Fitting an antibody to the helices of the exodeoxyribonuclease 7 small subunit

The target, the small subunit of exodeoxyribonuclease 7 from Bacillota, presents helices on which aliphatic and aromatic side chains lie close to charged ones. An antibody Fv must cover that oily surface with flexible loops without stranding a charge away from water. Nothing here has been tested at the bench: structures and effects on binding alike are a model's predictions.

Target sequence: MEYESFEKALEELKNIVETFENNKELTLDDLLDNYEKGMKAYVYCMKKLDDTQKKIKIIDENMPL

Starting Fv: VH: QVQLVQSGAEVKKPGASVKVSCKASGYTFTRYIMNWVRQATGQGLEWMGGMVPAYDYAGYAQKFQGRVTMTTNTAISTAYMELSSLRSEDTAVYYCVRTVPWFFELALKNVSEPWGQGTLVTVSS VL: QSVLTQPPSASGTPGQRVTISCSGSSSNIGSNGVSWYQQLPGTAPKLLIYSNNKRASGVPDRFSGSKSGTSASLAIGGLQSEDEADYYCAALDVLSPGARVFGGGTRLTVL

Heavy-chain residues carry H:, light-chain residues carry L:, and unprefixed residues belong to the target, with sequential numbering along each chain. Each round mutates the running best, initially the starting Fv, and is compared with it.

Round 1. H:I33G removes a CDR-H1 side chain resting on Y42, and H:F104I replaces a CDR-H3 ring lying against F20 and Y35. The predicted effect is strongly negative. The model cannot place the antibody reliably. Lost hydrophobic surface is a plausible cause, though either mutation could be responsible.

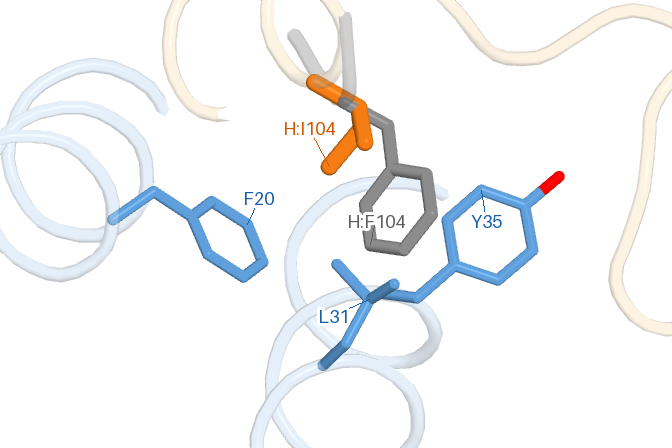
H:F104I near F20, L31 and Y35, with the old side chain gray, the new one orange and target residues blue. Dashes in these pictures mark polar contacts in a single prediction; the description keeps to bonds found in a majority of the models.

Round 2. H:I33R, H:Y55L and H:F104M alter the contact with Y42, a CDR-H2 ring covering M39, K40 and V43, and the ring beside F20 and Y35. This variant ranks far worse, and its placement is uncertain. A charge at a nonpolar contact or the loss of aromatic surface might explain it.

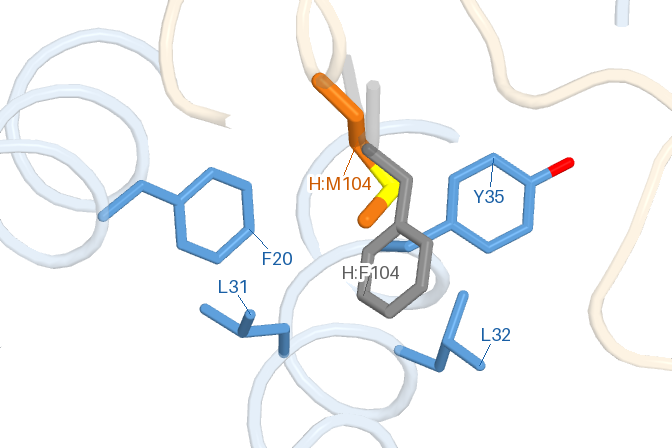
H:F104M near F20, L31, L32 and Y35.

Round 3. H:P101K replaces the proline against Y35 and M39, while H:L106I reshapes the leucine touching E21. The design ranks far worse, with no trustworthy complex. Lysine may both loosen CDR-H3 and put a charge on an oily patch, but its effect is not isolated.

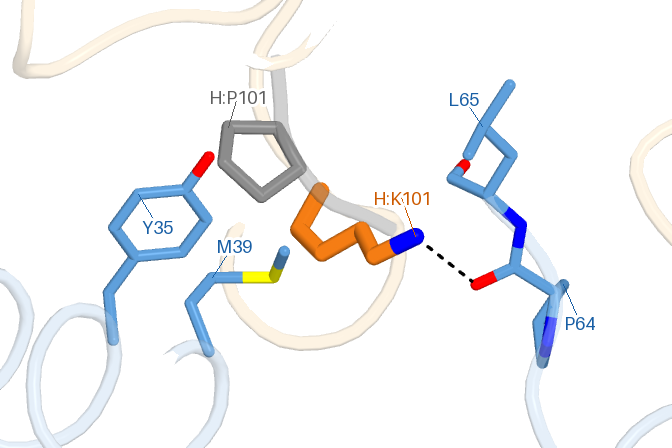
H:P101K with Y35 and M39 among the surrounding target residues.

Round 4. H:R31Y changes a residue whose backbone hydrogen-bonds to Y35, H:Y32F one that grazes Y35, and L:P97L a CDR-L3 proline against L49. The predicted effect is neutral, so the starting Fv stays. All these contacts survive, as is reasonable for a bond made by the backbone and for swaps that keep a ring or a nonpolar side chain.

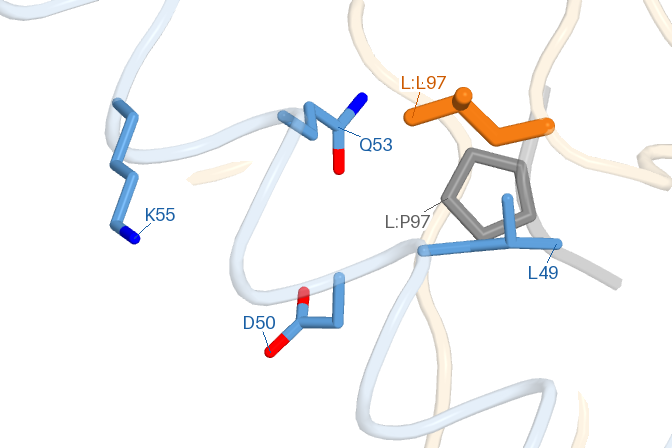
L:P97L near L49, D50 and Q53.

Round 5. H:F104L, H:L106K and L:P97N change the residues meeting F20 and Y35, E21, and L49, respectively. The predicted effect is negative. Lysine could in principle pair with E21, but the modelled complex is too uncertain to show it. Weaker nonpolar packing is one possible explanation.

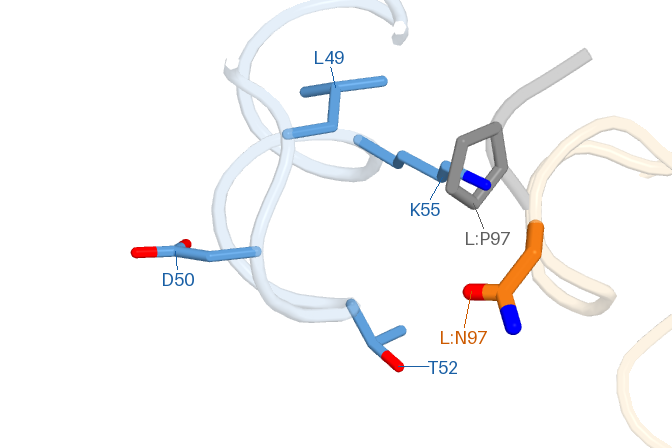
L:P97N near L49, D50 and T52.

Round 6. L:S31R changes a CDR-L1 serine with no consistent target contact, and L:P97I again replaces the proline against L49. The ranking is essentially unchanged, and neither is kept. The arginine finds no lasting partner, while isoleucine still meets L49, suggesting that this spot accepts several nonpolar shapes.

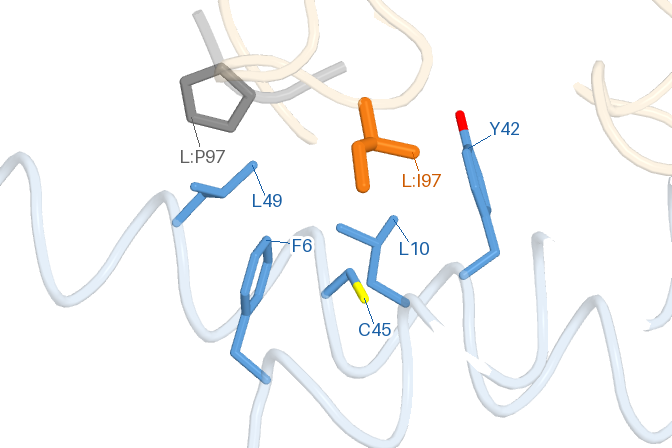
L:P97I near Y42, C45 and L49, with the old binder overlaid on the new pose.

Round 7. H:W102F shrinks the ring spanning L13, V17 and Y42, and H:A107L enlarges the alanine against F20. The pair ranks worse and leaves the docking unresolved. Phenylalanine may cover too little surface, or leucine may crowd a tight space.

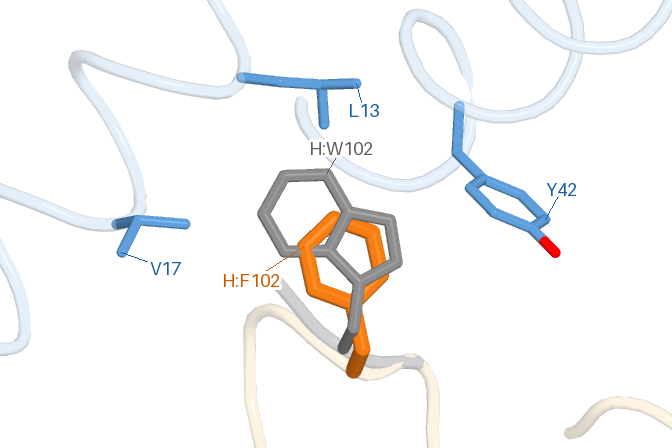
H:W102F near L13, V17 and Y42.

Round 8. H:F103M replaces a ring nestled among L13, Y35, G38, M39 and Y42, while L:G98W adds bulk to a glycine that skims M46. The predicted effect is negative. No dependable arrangement emerges, so lost ring packing cannot be distinguished from strain or crowding in CDR-L3.

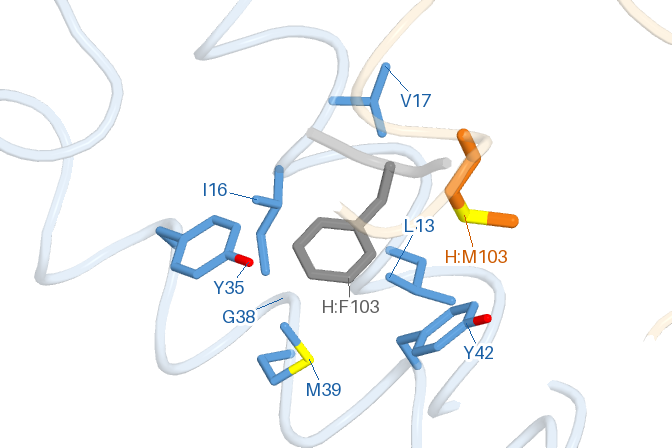
H:F103M among L13, Y35, G38, M39 and Y42.

Round 9. H:F103L and H:F104V turn the neighboring rings that cover the surface around Y35 into aliphatic groups, and L:G30I changes a glycine without a regular target partner. The result ranks far worse, with the antibody's position in doubt. Shrinking both rings may leave too much of the patch uncovered.

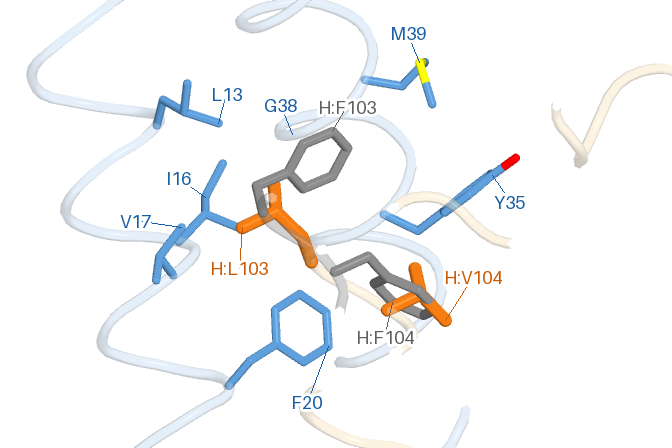
H:F103L and H:F104V near L13, F20, Y35 and M39.

Round 10. H:F104M revisits the ring against F20 and Y35, alongside L:L95Y at a leucine that makes no stable contact. The predicted effect is positive, and both enter the running best. Methionine keeps the ring's partners, perhaps because its unbranched chain bends to fit, and tyrosine brushes L49. Credit cannot be divided, but the failure in round 2 now points more toward H:I33R or H:Y55L.

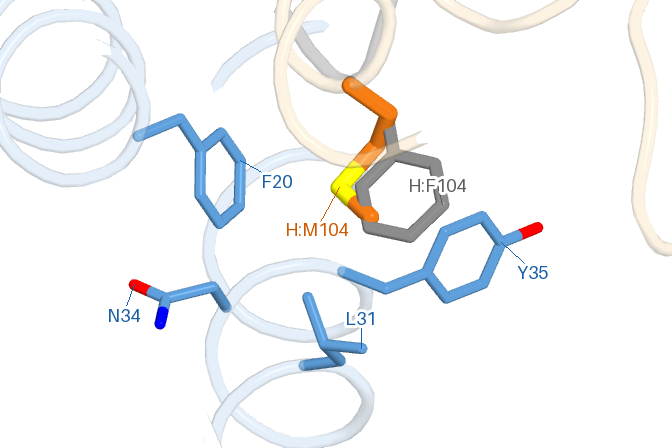
H:F104M near F20, L31, N34 and Y35.

Round 11. H:L106F enlarges the leucine on E21, and L:V94F enlarges a valine that just reaches F6. This design ranks far worse. The antibody settles differently, with H:F106 against V17, F20 and E21 and L:F94 lacking a stable partner. The broader heavy-chain contact may come at the expense of the overall fit.

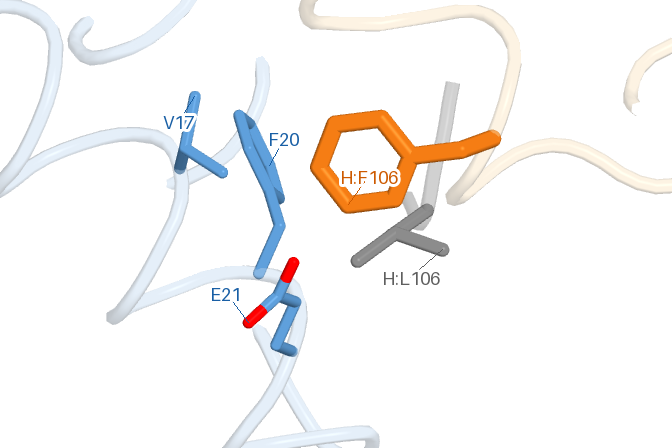
H:L106F near V17, F20 and E21.

Round 12. H:Y32D and H:I33R put charges where a tyrosine grazes Y35 and an isoleucine rests on Y42. The predicted effect is strongly negative, and the model finds no convincing placement. Every variant lacking H:I33 has fared badly, hinting that its nonpolar contact matters, although it is never mutated alone.

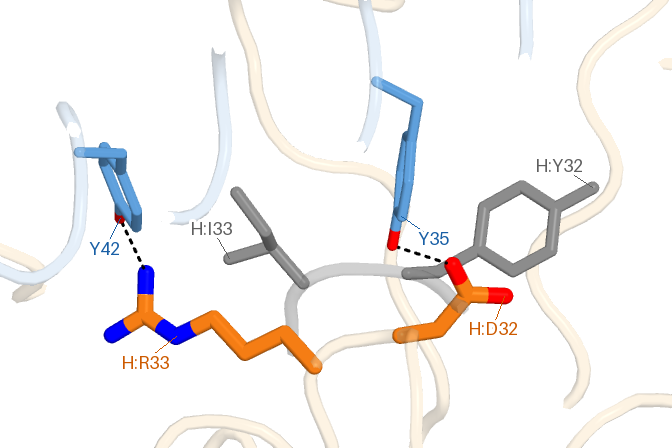
H:I33R and H:Y32D near Y35 and Y42.

Round 13. L:V94F, at the valine skimming F6, is now paired with L:S96P, at a serine lightly touching L49 and Q53. The pair ranks better and is carried forward. L:F94 nestles among L10, L13, Y42, C45, M46 and L49, and its backbone hydrogen-bonds to Y42. L:P96 grazes Y42 and M46, L:Y95 gains contact with M46 and a hydrogen bond to D50, and H:W102 lets go of L13. Proline may shape the loop so the ring can enter, though the absence of H:L106F could also explain the contrast with round 11.

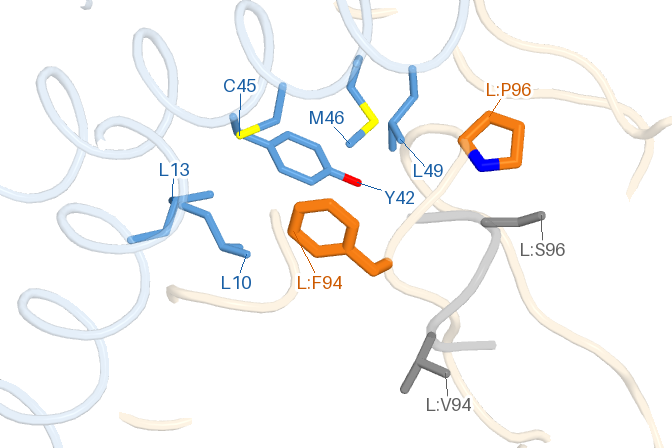
L:V94F and L:S96P near L10, L13, Y42 and L49, with the old binder overlaid on the new pose.

Round 14. H:V52I lengthens a CDR-H2 valine on M39. L:Y95F removes the hydroxyl from a tyrosine that lies against M46, L49 and D50 and hydrogen-bonds to D50 and Q53. The predicted effect is positive, giving a new running best. H:I52 additionally reaches Y42, and L:F95 lies against Y42, C45, M46 and L49. H:W102 regains L13, while L:F94 gives up its packing against L10, L13 and Y42. The redistributed nonpolar contacts may offset the lost hydrogen bonds.

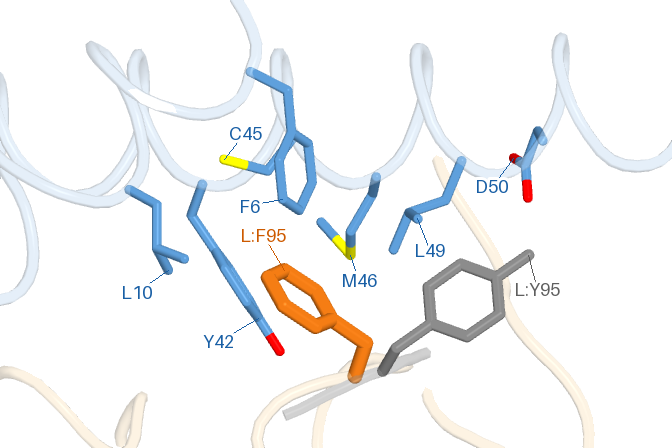
L:Y95F near Y42, C45, M46, L49 and D50.

Round 15. H:A54E changes an alanine with no lasting contact. L:F94L alters the residue whose backbone bonds to Y42, and L:F95L replaces the ring against Y42, C45, M46 and L49. The variant ranks far worse. The antibody moves, and none of the new residues engages the target consistently. Leucines may be too small to anchor this loop, although the added charge could contribute.

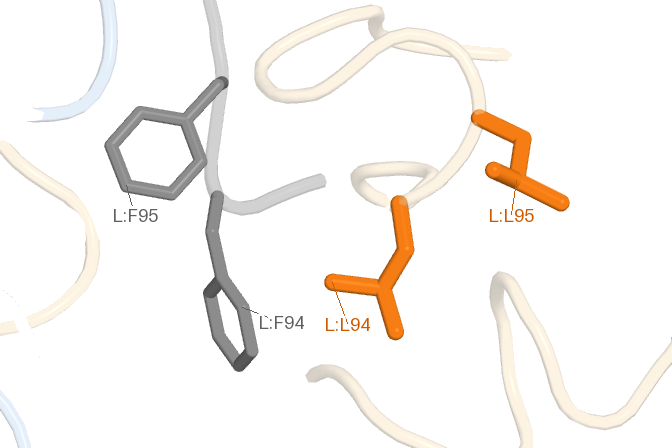
L:F94L and L:F95L, with the old binder overlaid on the new pose and no target residue close enough to draw.

Round 16. H:L106F, at the leucine touching E21, returns with L:D93L, at an aspartate without a persistent target partner. The predicted effect is negative. H:F106 again spans V17, F20 and E21, and L:L93 stays unengaged. L:F94 recovers L13 and Y42, and H:Y57 bonds to the M46 backbone, but H:W102 loses L13 and L:F95 loses Y42 and C45. As in round 11, the larger ring may disturb packing elsewhere.

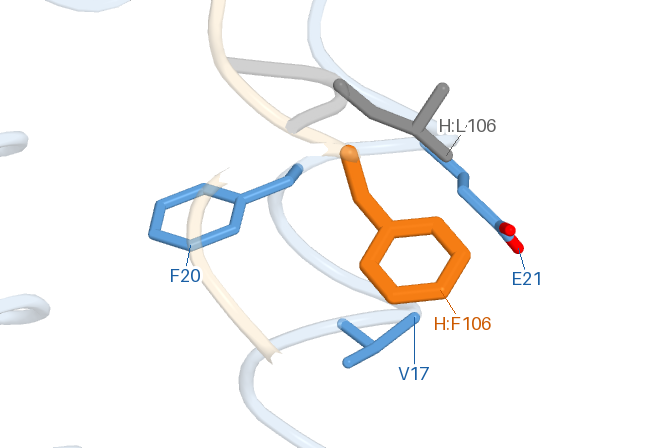
H:L106F beside V17, F20 and E21.

Round 17. H:I52V shortens the residue on M39 and Y42, H:F103R replaces the ring against L13, G38, M39 and Y42, and L:F95Y restores a hydroxyl to the ring against Y42, C45, M46 and L49. The design ranks better and becomes the running best. In an adjusted pose, H:R103 lies along V17 and forms a salt bridge with E21. H:V52 meets M39 and V43, L:Y95 bonds to D50 again, and H:Y55, H:P101 and H:W102 pick up K40, Y42 and K14, respectively. Since the other mutations undo round 14, H:F103R alone separates this design from the lower-ranked one of round 13. Arginine probably helps by reaching a complementary charge, which methionine and leucine cannot pair with.

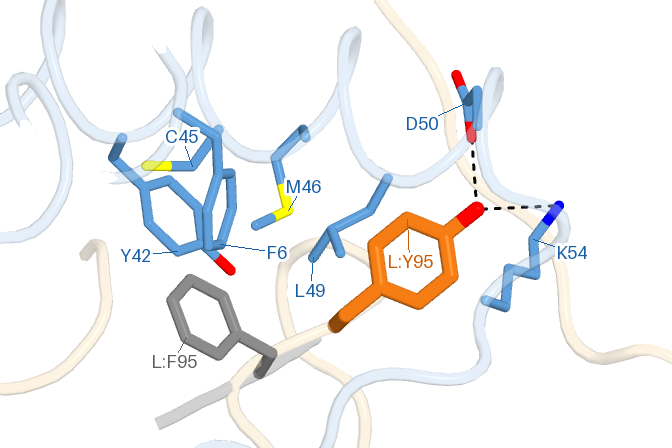
L:F95Y near Y42, M46, L49 and D50.

The round 17 design is the overall best. It carries H:F103R, H:F104M, L:V94F, L:L95Y and L:S96P, ranks far better than the start and has a confidently modelled interface.

Final Fv: VH: QVQLVQSGAEVKKPGASVKVSCKASGYTFTRYIMNWVRQATGQGLEWMGGMVPAYDYAGYAQKFQGRVTMTTNTAISTAYMELSSLRSEDTAVYYCVRTVPWRMELALKNVSEPWGQGTLVTVSS VL: QSVLTQPPSASGTPGQRVTISCSGSSSNIGSNGVSWYQQLPGTAPKLLIYSNNKRASGVPDRFSGSKSGTSASLAIGGLQSEDEADYYCAALDFYPPGARVFGGGTRLTVL

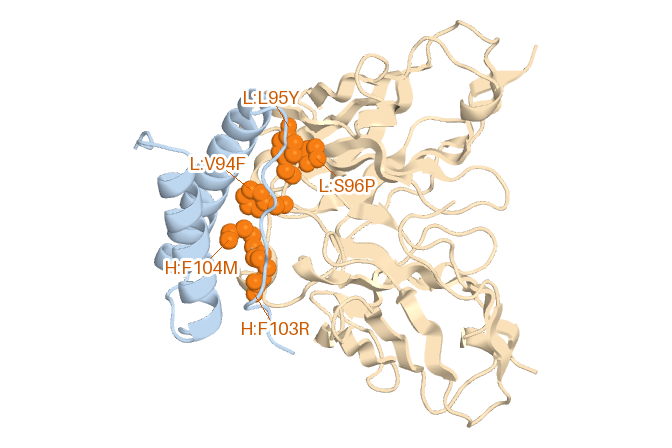
The final complex, with the target pale blue, the binder pale orange and side chains that differ from the start as orange spheres.

For this target, the predictions favor broad nonpolar coverage with polar partners for its acidic residues. In CDR-H3, that means H:P101 against Y35, M39 and Y42, the large H:W102 ring across L13, V17 and Y42, flexible H:M104 against I16, F20 and Y35, and positively charged H:R103 reaching E21. In CDR-H2, H:Y55 covers M39, K40 and V43, while H:Y57 bonds to D50 and the M46 backbone. CDR-L3 is best served by aromatics at L:94 and L:95 followed by proline, filling the surface around Y42, M46 and L49. Either phenylalanine or tyrosine suits L:95, with tyrosine adding a bond to D50.

The predictions disfavor glycine or arginine at H:33, lysine at H:101, aliphatic branched residues at H:104, extra bulk at H:106 or H:107, and shrinking the rings at H:102, L:94 and L:95. These cautions all come from combined mutations, so each applies more firmly to the combination than to any single position.